Changes to a nanobody against a nucleoside 2-deoxyribosyltransferase

The target is a nucleoside 2-deoxyribosyltransferase from an Actinomycetes bacterium, possibly a single domain of the protein.

Target sequence: MAERDEVARARALFHSSYCRRMSRVYLAGPPYAEEYRRRADALVRELGWEPVDPMRRDFRAQTEGHEAEIVDGDLAEIDSCDAVLAAFASPDEGTAMEAWYAHSLGKRVVAYTGGTPPHPWTVYVSDAVHADLERAVRALARR

Starting nanobody sequence: EVQLVESGGGVVQPGGSLRLSCVASRILSKSRLMAWYRQTPGNQRDWLATIIGPGYQIYADSVKGRFTVSRDNAKNTVYLQMNSLRPEDTALYYCRDILLRYWGQGTLVTVSS

The two are predicted to dock like this:
């Protein structure tokens, strides 16, 4: 098959009306931070982005014995996103790990601090750090 | 070194079906997070579907109900069954090993009358 030649030609010929896709952002934050997640979801949708909230997945009845499955799902969802919005208003190991993972993939990470002074790791992994959630969400689109 | 080789692309009419294959050079049963992406010119690759271990699949809203991801570990192969294809599904389709961060070379799908 000339499939490799087809791929090379397709890359050269694609100039496309297919351009419009919605950017996706993973909402990282402490479990049960319901106010943050509700506000972030709304603001992200107003930005024209799709929020991906791991707390909406319900494929696990219990955590014990399913830790790898839960983490794999979170990593898969981060991989599917263009950016991570990470809430660091209070400490959370999972949020920090997810922010690092996204950073290591070269994805945009925006930290929302809620006024809490950021940890050096938060500053290191983040492309932007904001105390105000609305400003953090707007920073998702900036480069 | 891991290699991922996609195949099964081609030209199909709107409403048609195709099944894409992704053959891994290493034992696939050790690659628990496998995904399909597609790319149109001038854009980043768009996520379509992920198969998570043996138990779960997740899909982008744009393809949910039309595309199905599956795996056959005995054949070291991941599949993307694409039904009810539309012209906007025209793209290069890529297989990805998420944890090892590898991409395949892509296979072209063209949906046109």
């Amino acid at each position: 098959m000339a499939e490799r030649d087809e791929v090379a030609r397709a890359r050269a010929l694609f100039h496309s009306s297919y351009c419009r896709r919605m950017s996706r952002v993973y909402l990282a934050g402490p479990p049960y931070a319901e106010e943050y997640r509700r506000r972030a979801d709304a603001l992200v949708r107003e930005l024209g982005w799709e929020p991906v909230d791991p707390m909406r997945r319900d494929f696990r009845a219990q955590t014990e014995g399913h830790e790898a499955e839960i983490v794999d799902g979170d990593l898969a969802e981060i991989d599917s996103c263009d950016a991570v919005l990470a809430a660091f208003a209070s400490p959370d190991e999972g949020t920090a790990m997810e922010a690092w993972y996204a950073h290591s993939l070269g994805k945009r990470v925006v930290a929302y601090t809620g006024g809490t002074p950021p940890h050096p790791w938060t500053v290191y992994v983040s492309d932007a750090v904001h105390a105000d959630l609305e400003r953090a969400v707007r920073a998702l689109a900036r480069r | 070194e891991v290699q991922l080789v996609e195949s099964g692309g081609g030209v199909v009419q709107p409403g048609g079906s195709l099944r894409l294959s992704c053959v891994a050079s290493r034992i696939l049963s050790k690659s628990r997070l496998m995904a399909w992406y597609r790319q149109t010119p001038g854009n980043q690759r768009d996520w379509l579907a992920t198969i998570i271990g043996p138990g779960y699949q997740i899909y982008a809203d744009s393809v949910k109900g039309r595309f199905t991801v599956s795996r056959d570990n005995a054949k070291n192969t991941v599949y993307l069954q694409m039904n009810s294809l539309r012209p906007e599904d025209t793209a290069l389709y890529y297989c990805r090993d998420i944890l090892l961060r590898y991409w395949g070379q892509g296979t072209l799908v063209t949906v046109s009358s």

The site is mostly helical. On the target, the acidic Glu69, Asp72, Glu77 and Asp79 lie among Gly73, Leu75, Ala76 and Ser80, with Arg21, Arg24, Arg57, Ser104 and Leu105 also contributing. Residues are numbered sequentially along each chain, not by an antibody scheme. All structures and outcomes here are computed predictions, plausible but untested by experiment.

Each variant changes the nanobody and is compared with the reference, the best design so far, which is initially the starting sequence.

The first variant has alanine in place of Tyr56 and leucine in place of Ile58, both in CDR2. The modelled interface improves, and this becomes the reference. Tyr56 lies against the target's Glu69 and hydrogen-bonds to it, whereas alanine makes no lasting contact. Position 58 only grazes the target's Ala76 and Glu77 with either side chain. The contacts do not explain the gain, though the nanobody shifts, and losing the bulky ring may let it settle better.

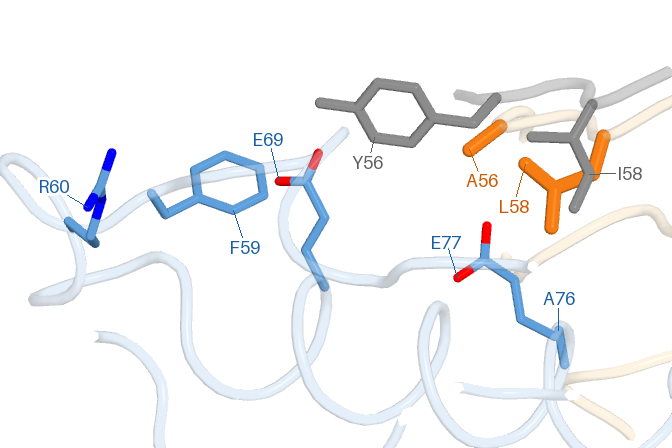
Alanine in place of Tyr56 and leucine in place of Ile58 near the target's Glu69, Ala76 and Glu77, with old side chains gray, new ones orange and target residues blue. The close-ups each come from a single predicted structure, whose polar contacts are dashed; the text follows the consensus of the predictions, so the two can differ.

With leucine in place of Ser31 in CDR1, and serine in place of both Gly53 and Gly55 in CDR2, the nanobody is predicted to bind more tightly. All three changes are kept. None of these positions touches the target consistently before or after, but the pose moves. The nanobody's Leu33, Thr50 and Ile98 now meet the target's Ala76, while its Ile52 leaves that residue and its Arg101 loses close packing with the target's Ser104. The effect seems indirect, perhaps because replacing flexible glycines alters the loop's shape.

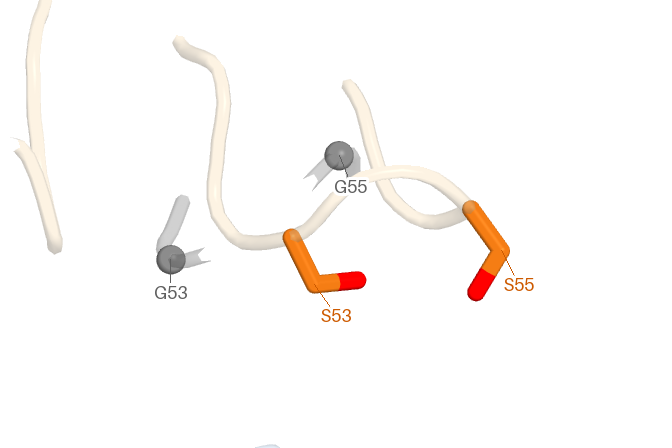
Serine in place of Gly53 and Gly55, with no target residue near enough to be drawn.

Threonine in place of Arg32 and valine in place of Leu33 in CDR1, with isoleucine in place of Thr50 in CDR2, are together predicted to be very harmful. The model cannot place this variant reliably, so the reference stays. There, Arg32 forms a salt bridge with the target's Asp72, Leu33 covers Asp72 and Ala76, and Thr50 also meets Ala76. Neutral threonine cannot form that bridge and valine has less reach than leucine, either of which could matter.

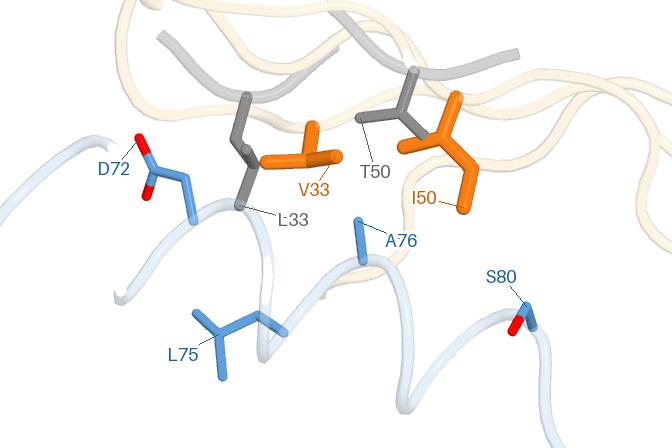
Valine in place of Leu33 and isoleucine in place of Thr50, with the target's Asp72, Leu75, Ala76 and Ser80.

The next variant carries valine in place of Ile52, glutamate in place of Pro54 and leucine in place of Ala56, all in CDR2. Predicted affinity increases, making it the new reference. Ile52 only brushes the target's Asp72 and Gly73, but the smaller valine nestles against both and against Glu69. Leu56 also lies against Glu69, which alanine scarcely reaches, while position 54 stays off the target. The framework's Gln44 gains a hydrogen bond to the target's Arg21. Glycine leaves room on a helix surface, and these aliphatic side chains plausibly fit the area around Gly73 well.

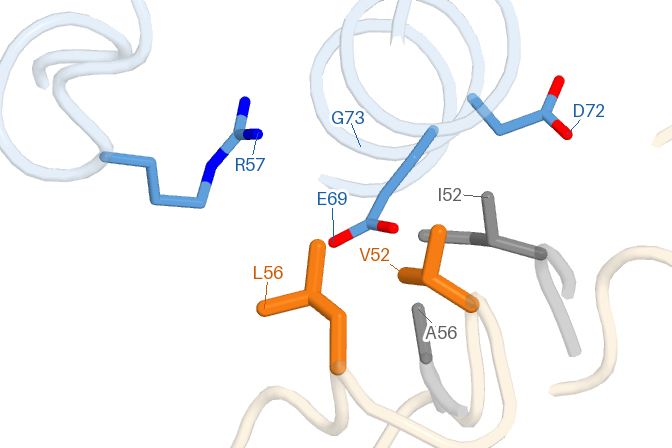
Valine in place of Ile52 and leucine in place of Ala56, with the target's Arg57, Glu69, Asp72 and Gly73.

Isoleucine in place of Leu28, aspartate in place of Lys30 and lysine in place of Arg32 in CDR1 come with histidine in place of Leu100 in CDR3. The set is predicted to be helpful and is carried forward. Lys32 keeps the salt bridge to the target's Asp72 and adds close packing against it. The other three positions have no persistent contact in either form, and the nanobody's Thr50 loosens from the target's Ala76. A snugger fit at Asp72 may contribute, although no change is tested alone.

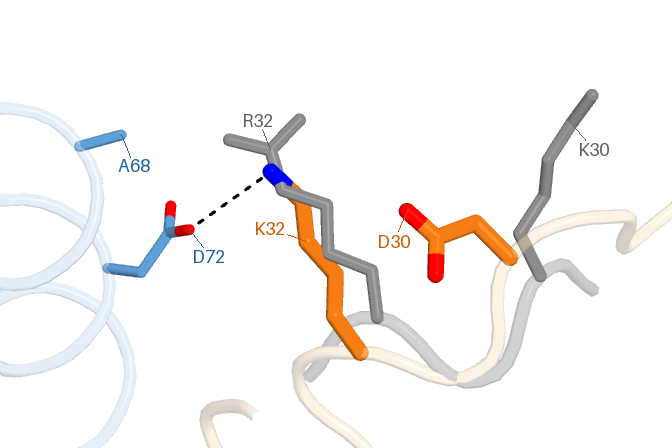
Lysine in place of Arg32 and aspartate in place of Lys30, with the target's Ala68 and Asp72.

Another variant combines tyrosine in place of Leu56 and isoleucine in place of Leu58 with two CDR3 changes, valine in place of Ile98 and phenylalanine in place of Arg101. The modelled interface deteriorates sharply, and the changes are dropped. Leu56 and Leu58 touch the target only lightly in this reference. Tyr56 presses against its Arg57, Glu69 and Gly73 and hydrogen-bonds to Arg57, while Ile58 closes on its Ala76 and Glu77. However, Val98 keeps the target's Asp79 but loses Ala76, and Phe101 keeps Leu105 but gives up arginine's hydrogen bonds to Ser104. The nanobody's Gln44 bond to Arg21 and Arg96 packing against Asp79 also go. These losses may outweigh the extra CDR2 contact.

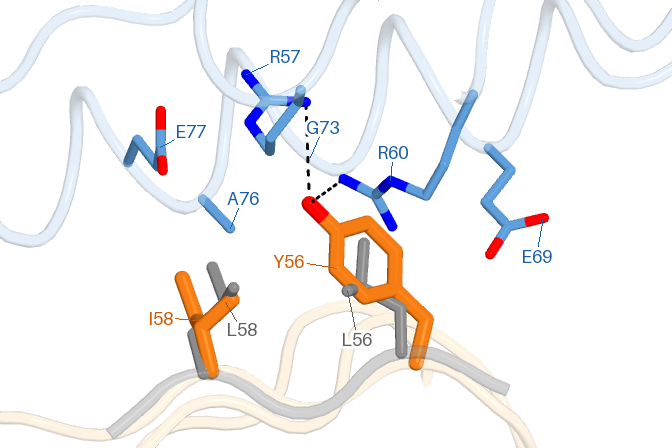
Tyrosine in place of Leu56 and isoleucine in place of Leu58, with the target's Arg57, Glu69, Gly73, Ala76 and Glu77.

Pairing threonine in place of Leu33 with tyrosine in place of Leu56 makes the nanobody much less likely to bind, by the model, and the reference holds. Thr33 hydrogen-bonds to the target's Asp72 but loses leucine's contact with Ala76, and Tyr56 hydrogen-bonds to the target's Arg57 and Glu77. The pose shifts, bringing the nanobody's Thr50 and Leu58 closer to the helix. Meanwhile its Lys32 loses the salt bridge to Asp72, and its framework Tyr37 loses its hydrogen bonds to the target's Asp79. The new polar contacts appear to be a poor trade for the old ones.

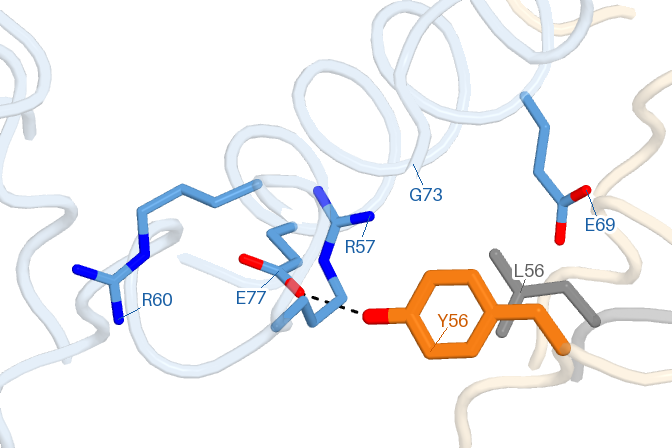
Tyrosine in place of Leu56, with the target's Arg57, Glu69, Gly73 and Glu77.

Next come proline in place of Val52 and, in CDR3, lysine in place of Arg96 and glutamate in place of Arg101. Predicted affinity decreases greatly, with no dependable pose, and none is kept. In the reference, Val52 fits against the target's Asp72 and Gly73, Arg96 forms a salt bridge with Asp79, and Arg101 hydrogen-bonds to Ser104. Proline may distort CDR2, lysine keeps the charge but offers different bonding geometry, and glutamate cannot donate arginine's hydrogen bonds. Their effects cannot be separated.

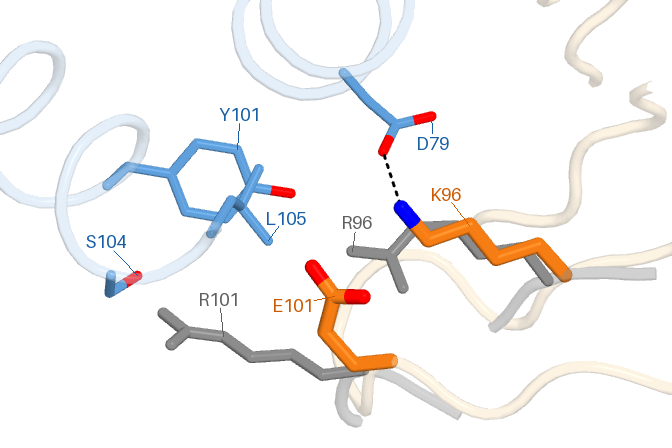
Glutamate in place of Arg101 and lysine in place of Arg96, with the target's Asp79, Tyr101, Ser104 and Leu105.

A variant with glutamate in place of Lys32 and tyrosine in place of both Leu58 and Arg101 is predicted to bind far more weakly and is set aside. Its position on the target is uncertain. Glutamate would put a negative charge where lysine pairs with the target's Asp72, so repulsion is a likely factor. The tyrosines add bulk at the lightly engaged position 58 and replace the arginine that bonds to the target's Ser104.

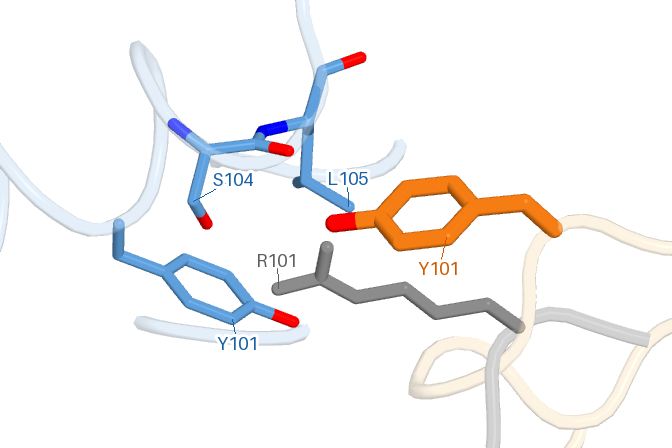
Tyrosine in place of Arg101, laid onto the reference pose, with the target's Tyr101, Ser104 and Leu105.

For isoleucine in place of Leu56 and phenylalanine in place of Ile98, the prediction is a steep fall in affinity, leaving the reference as it is. No convincing complex emerges. Ile98 normally rests against the target's Ala76 and Asp79, where a ring may be too large. Isoleucine at the lightly touching position 56 branches nearer the backbone than leucine and could also disturb the fit.

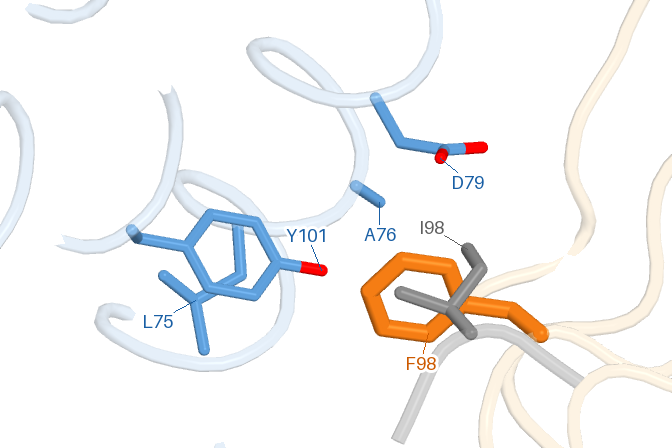
Phenylalanine in place of Ile98, with the target's Leu75, Ala76, Asp79 and Tyr101.

Methionine in place of Leu33 and asparagine in place of Arg101 are jointly predicted to be harmful, and are not retained. Met33 keeps leucine's contacts with the target's Asp72 and Ala76 and extends to Leu75. The short Asn101, though, loses the hydrogen bonds to the target's Ser104 and only skims Leu105. The pose shifts, and the nanobody's Gln44 lets go of the target's Arg21. The contacts point toward the lost arginine as the greater cost.

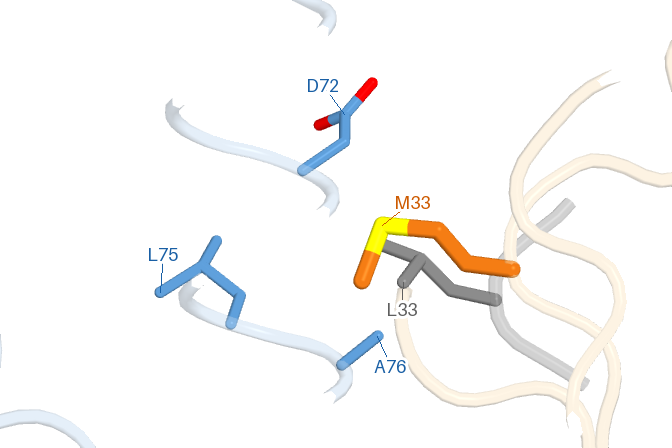
Methionine in place of Leu33, with the target's Asp72, Leu75 and Ala76.

With phenylalanine in place of both Leu33 and Leu56, and glycine in place of Arg96, binding is predicted to be much weaker. The model settles on no clear arrangement, and the reference stands. Glycine removes the side chain that pairs with the target's Asp79. The rings may also crowd the target helix, at Asp72 and Ala76 for position 33 and near Gly73 for position 56.

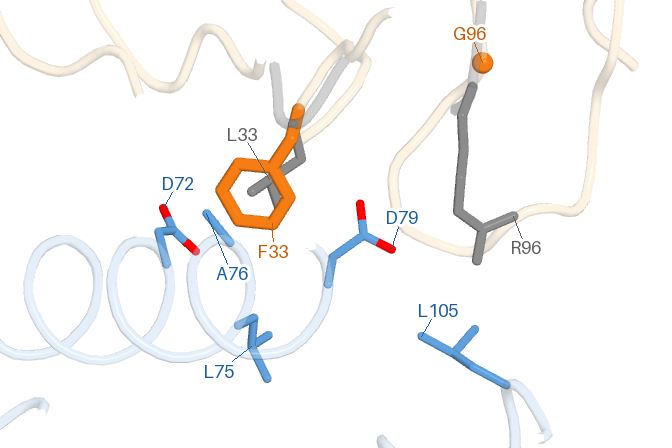
Phenylalanine in place of Leu33 and glycine in place of Arg96, with the target's Asp72, Leu75, Ala76, Asp79 and Leu105.

Phenylalanine in place of Leu33 and Leu56 appears again, now with valine in place of Thr50 and isoleucine in place of Arg96. This variant is far less likely to bind, by the model, and is discarded without a trustworthy pose. Thr50 only grazes the target's Ala76, so little direct contact is at stake there. Isoleucine offers bulk but no charge for the target's Asp79. This fits a need for Arg96, but the shared phenylalanines could equally explain both results.

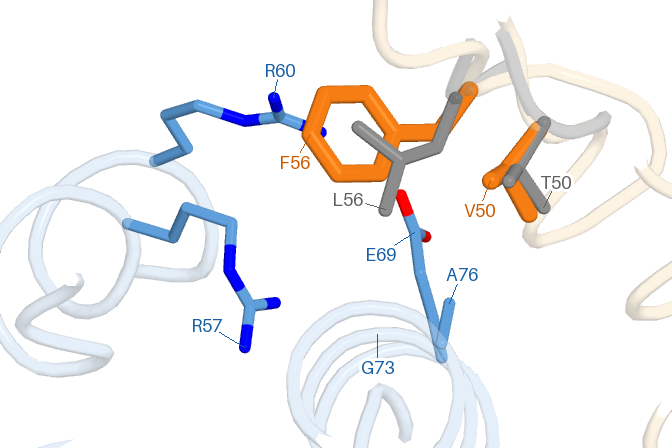
Phenylalanine in place of Leu56 and valine in place of Thr50, laid onto the reference pose, with the target's Arg57, Glu69, Gly73 and Ala76.

Two CDR2 changes, threonine in place of Ser53 and aspartate in place of Leu56, are predicted to be strongly harmful. The binding position is left unresolved, and neither is adopted. Both original residues sit at the fringe of the target's Glu69. Aspartate would bring a like charge toward it, and threonine's added methyl might constrain the loop.

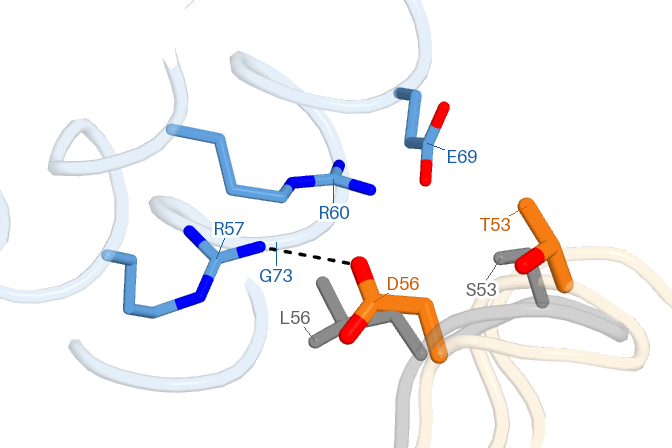
Aspartate in place of Leu56 and threonine in place of Ser53, with the target's Arg57, Arg60, Glu69 and Gly73.

Given proline in place of Glu54, phenylalanine in place of Leu56 and valine in place of Ile98, the modelled interface deteriorates, so the reference is unchanged. Position 54 remains clear of the target, and Phe56 lies more firmly than leucine against its Glu69 and Gly73. Val98 keeps the target's Asp79 but loses Ala76. The nanobody's Leu33 also leaves Ala76 as Thr50 moves onto it, and Gln44 loses its bond to the target's Arg21. Poorer coverage of Ala76 may be part of the cost.

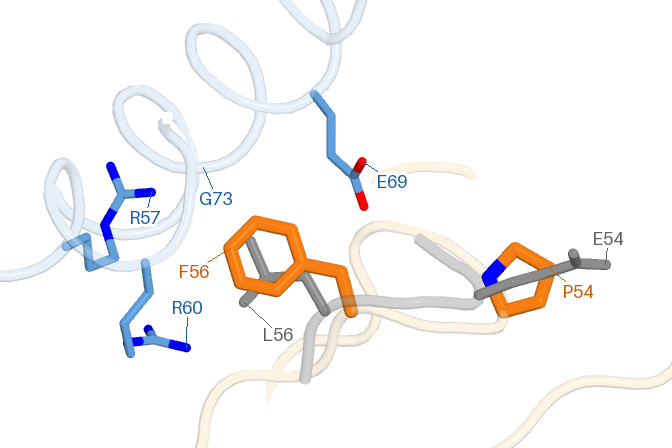
Phenylalanine in place of Leu56 and proline in place of Glu54, with the target's Arg57, Arg60, Glu69 and Gly73.

Serine in place of Val52, tyrosine in place of Ser53 and phenylalanine in place of Leu56 give a large decrease in predicted affinity and are not kept. Ser52 trades valine's fit against the target's Asp72 and Gly73 for a faint touch on Asp72. Tyr53 loses serine's slight contact with Glu69, while Phe56 again meets Glu69 and Gly73. The nanobody's Asn43 gains a hydrogen bond to the backbone of the target's Cys19, and Thr50 reaches Ala76. Yet Lys32 loses its salt bridge, Leu33 leaves Ala76, and Arg96 fits less closely against the target's Asp79. Reshaping CDR2 seems to unsettle the neighboring loops.

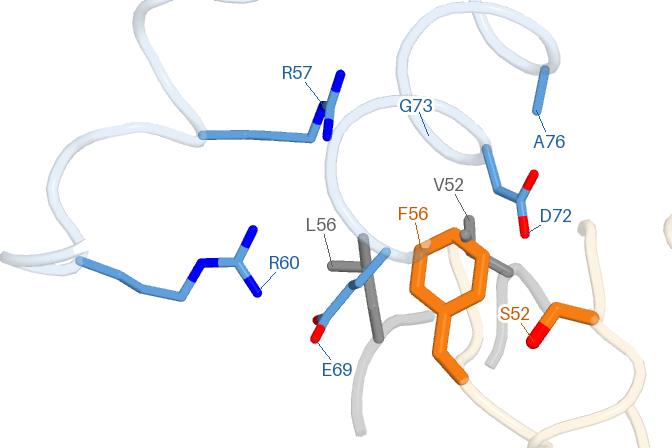
Phenylalanine in place of Leu56 and serine in place of Val52, with the target's Arg57, Glu69, Asp72, Gly73 and Ala76.

The best design overall is the fifth variant, which is predicted to bind far more tightly than the start and has a confidently modelled interface. It differs from the start at Ile28, Asp30, Leu31, Lys32, Val52, Ser53, Glu54, Ser55, Leu56, Leu58 and His100.

Final nanobody sequence: EVQLVESGGGVVQPGGSLRLSCVASRIISDLKLMAWYRQTPGNQRDWLATIVSESLQLYADSVKGRFTVSRDNAKNTVYLQMNSLRPEDTALYYCRDILHRYWGQGTLVTVSS

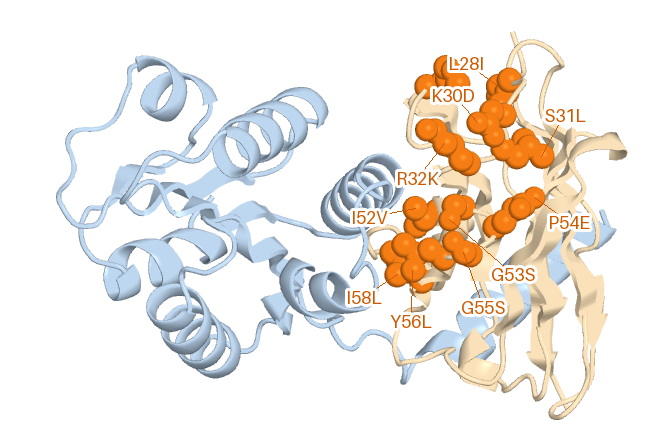
The whole final complex, with the target pale blue, the nanobody pale orange and side chains that differ from the start as orange spheres.

The predictions favor a binder that meets the target's acidic helix with positive charges and hydrogen-bond donors: Lys32 for Asp72, Arg96 and Tyr37 for Asp79, and Ser55 for Glu69. Between these, they favor modest aliphatic side chains, with Leu33 and Ile98 over the target's Ala76 and Val52 at its Gly73. The binder's Arg101 supplies reach and hydrogen bonds to the target's Ser104 while resting against Leu105. In the framework, Gln44, the Arg45 backbone and Asp46 hold the target's Arg21, and Trp47 lies against Arg24 and Ser80. The binder's Asp61 remains near the target's like-charged Glu50, a pairing no variant addresses.

The predictions disfavor variants that put acidic residues at binder positions 32 or 56, add rings at 33, 56 or 98, or replace Arg96 or Arg101. Since changes always come in groups, these are patterns rather than isolated effects. Extra contact at position 56 repeatedly accompanies weaker predicted binding when the hold on the target's Asp72, Ala76 or Asp79 loosens, so the model favors preserving that hold first.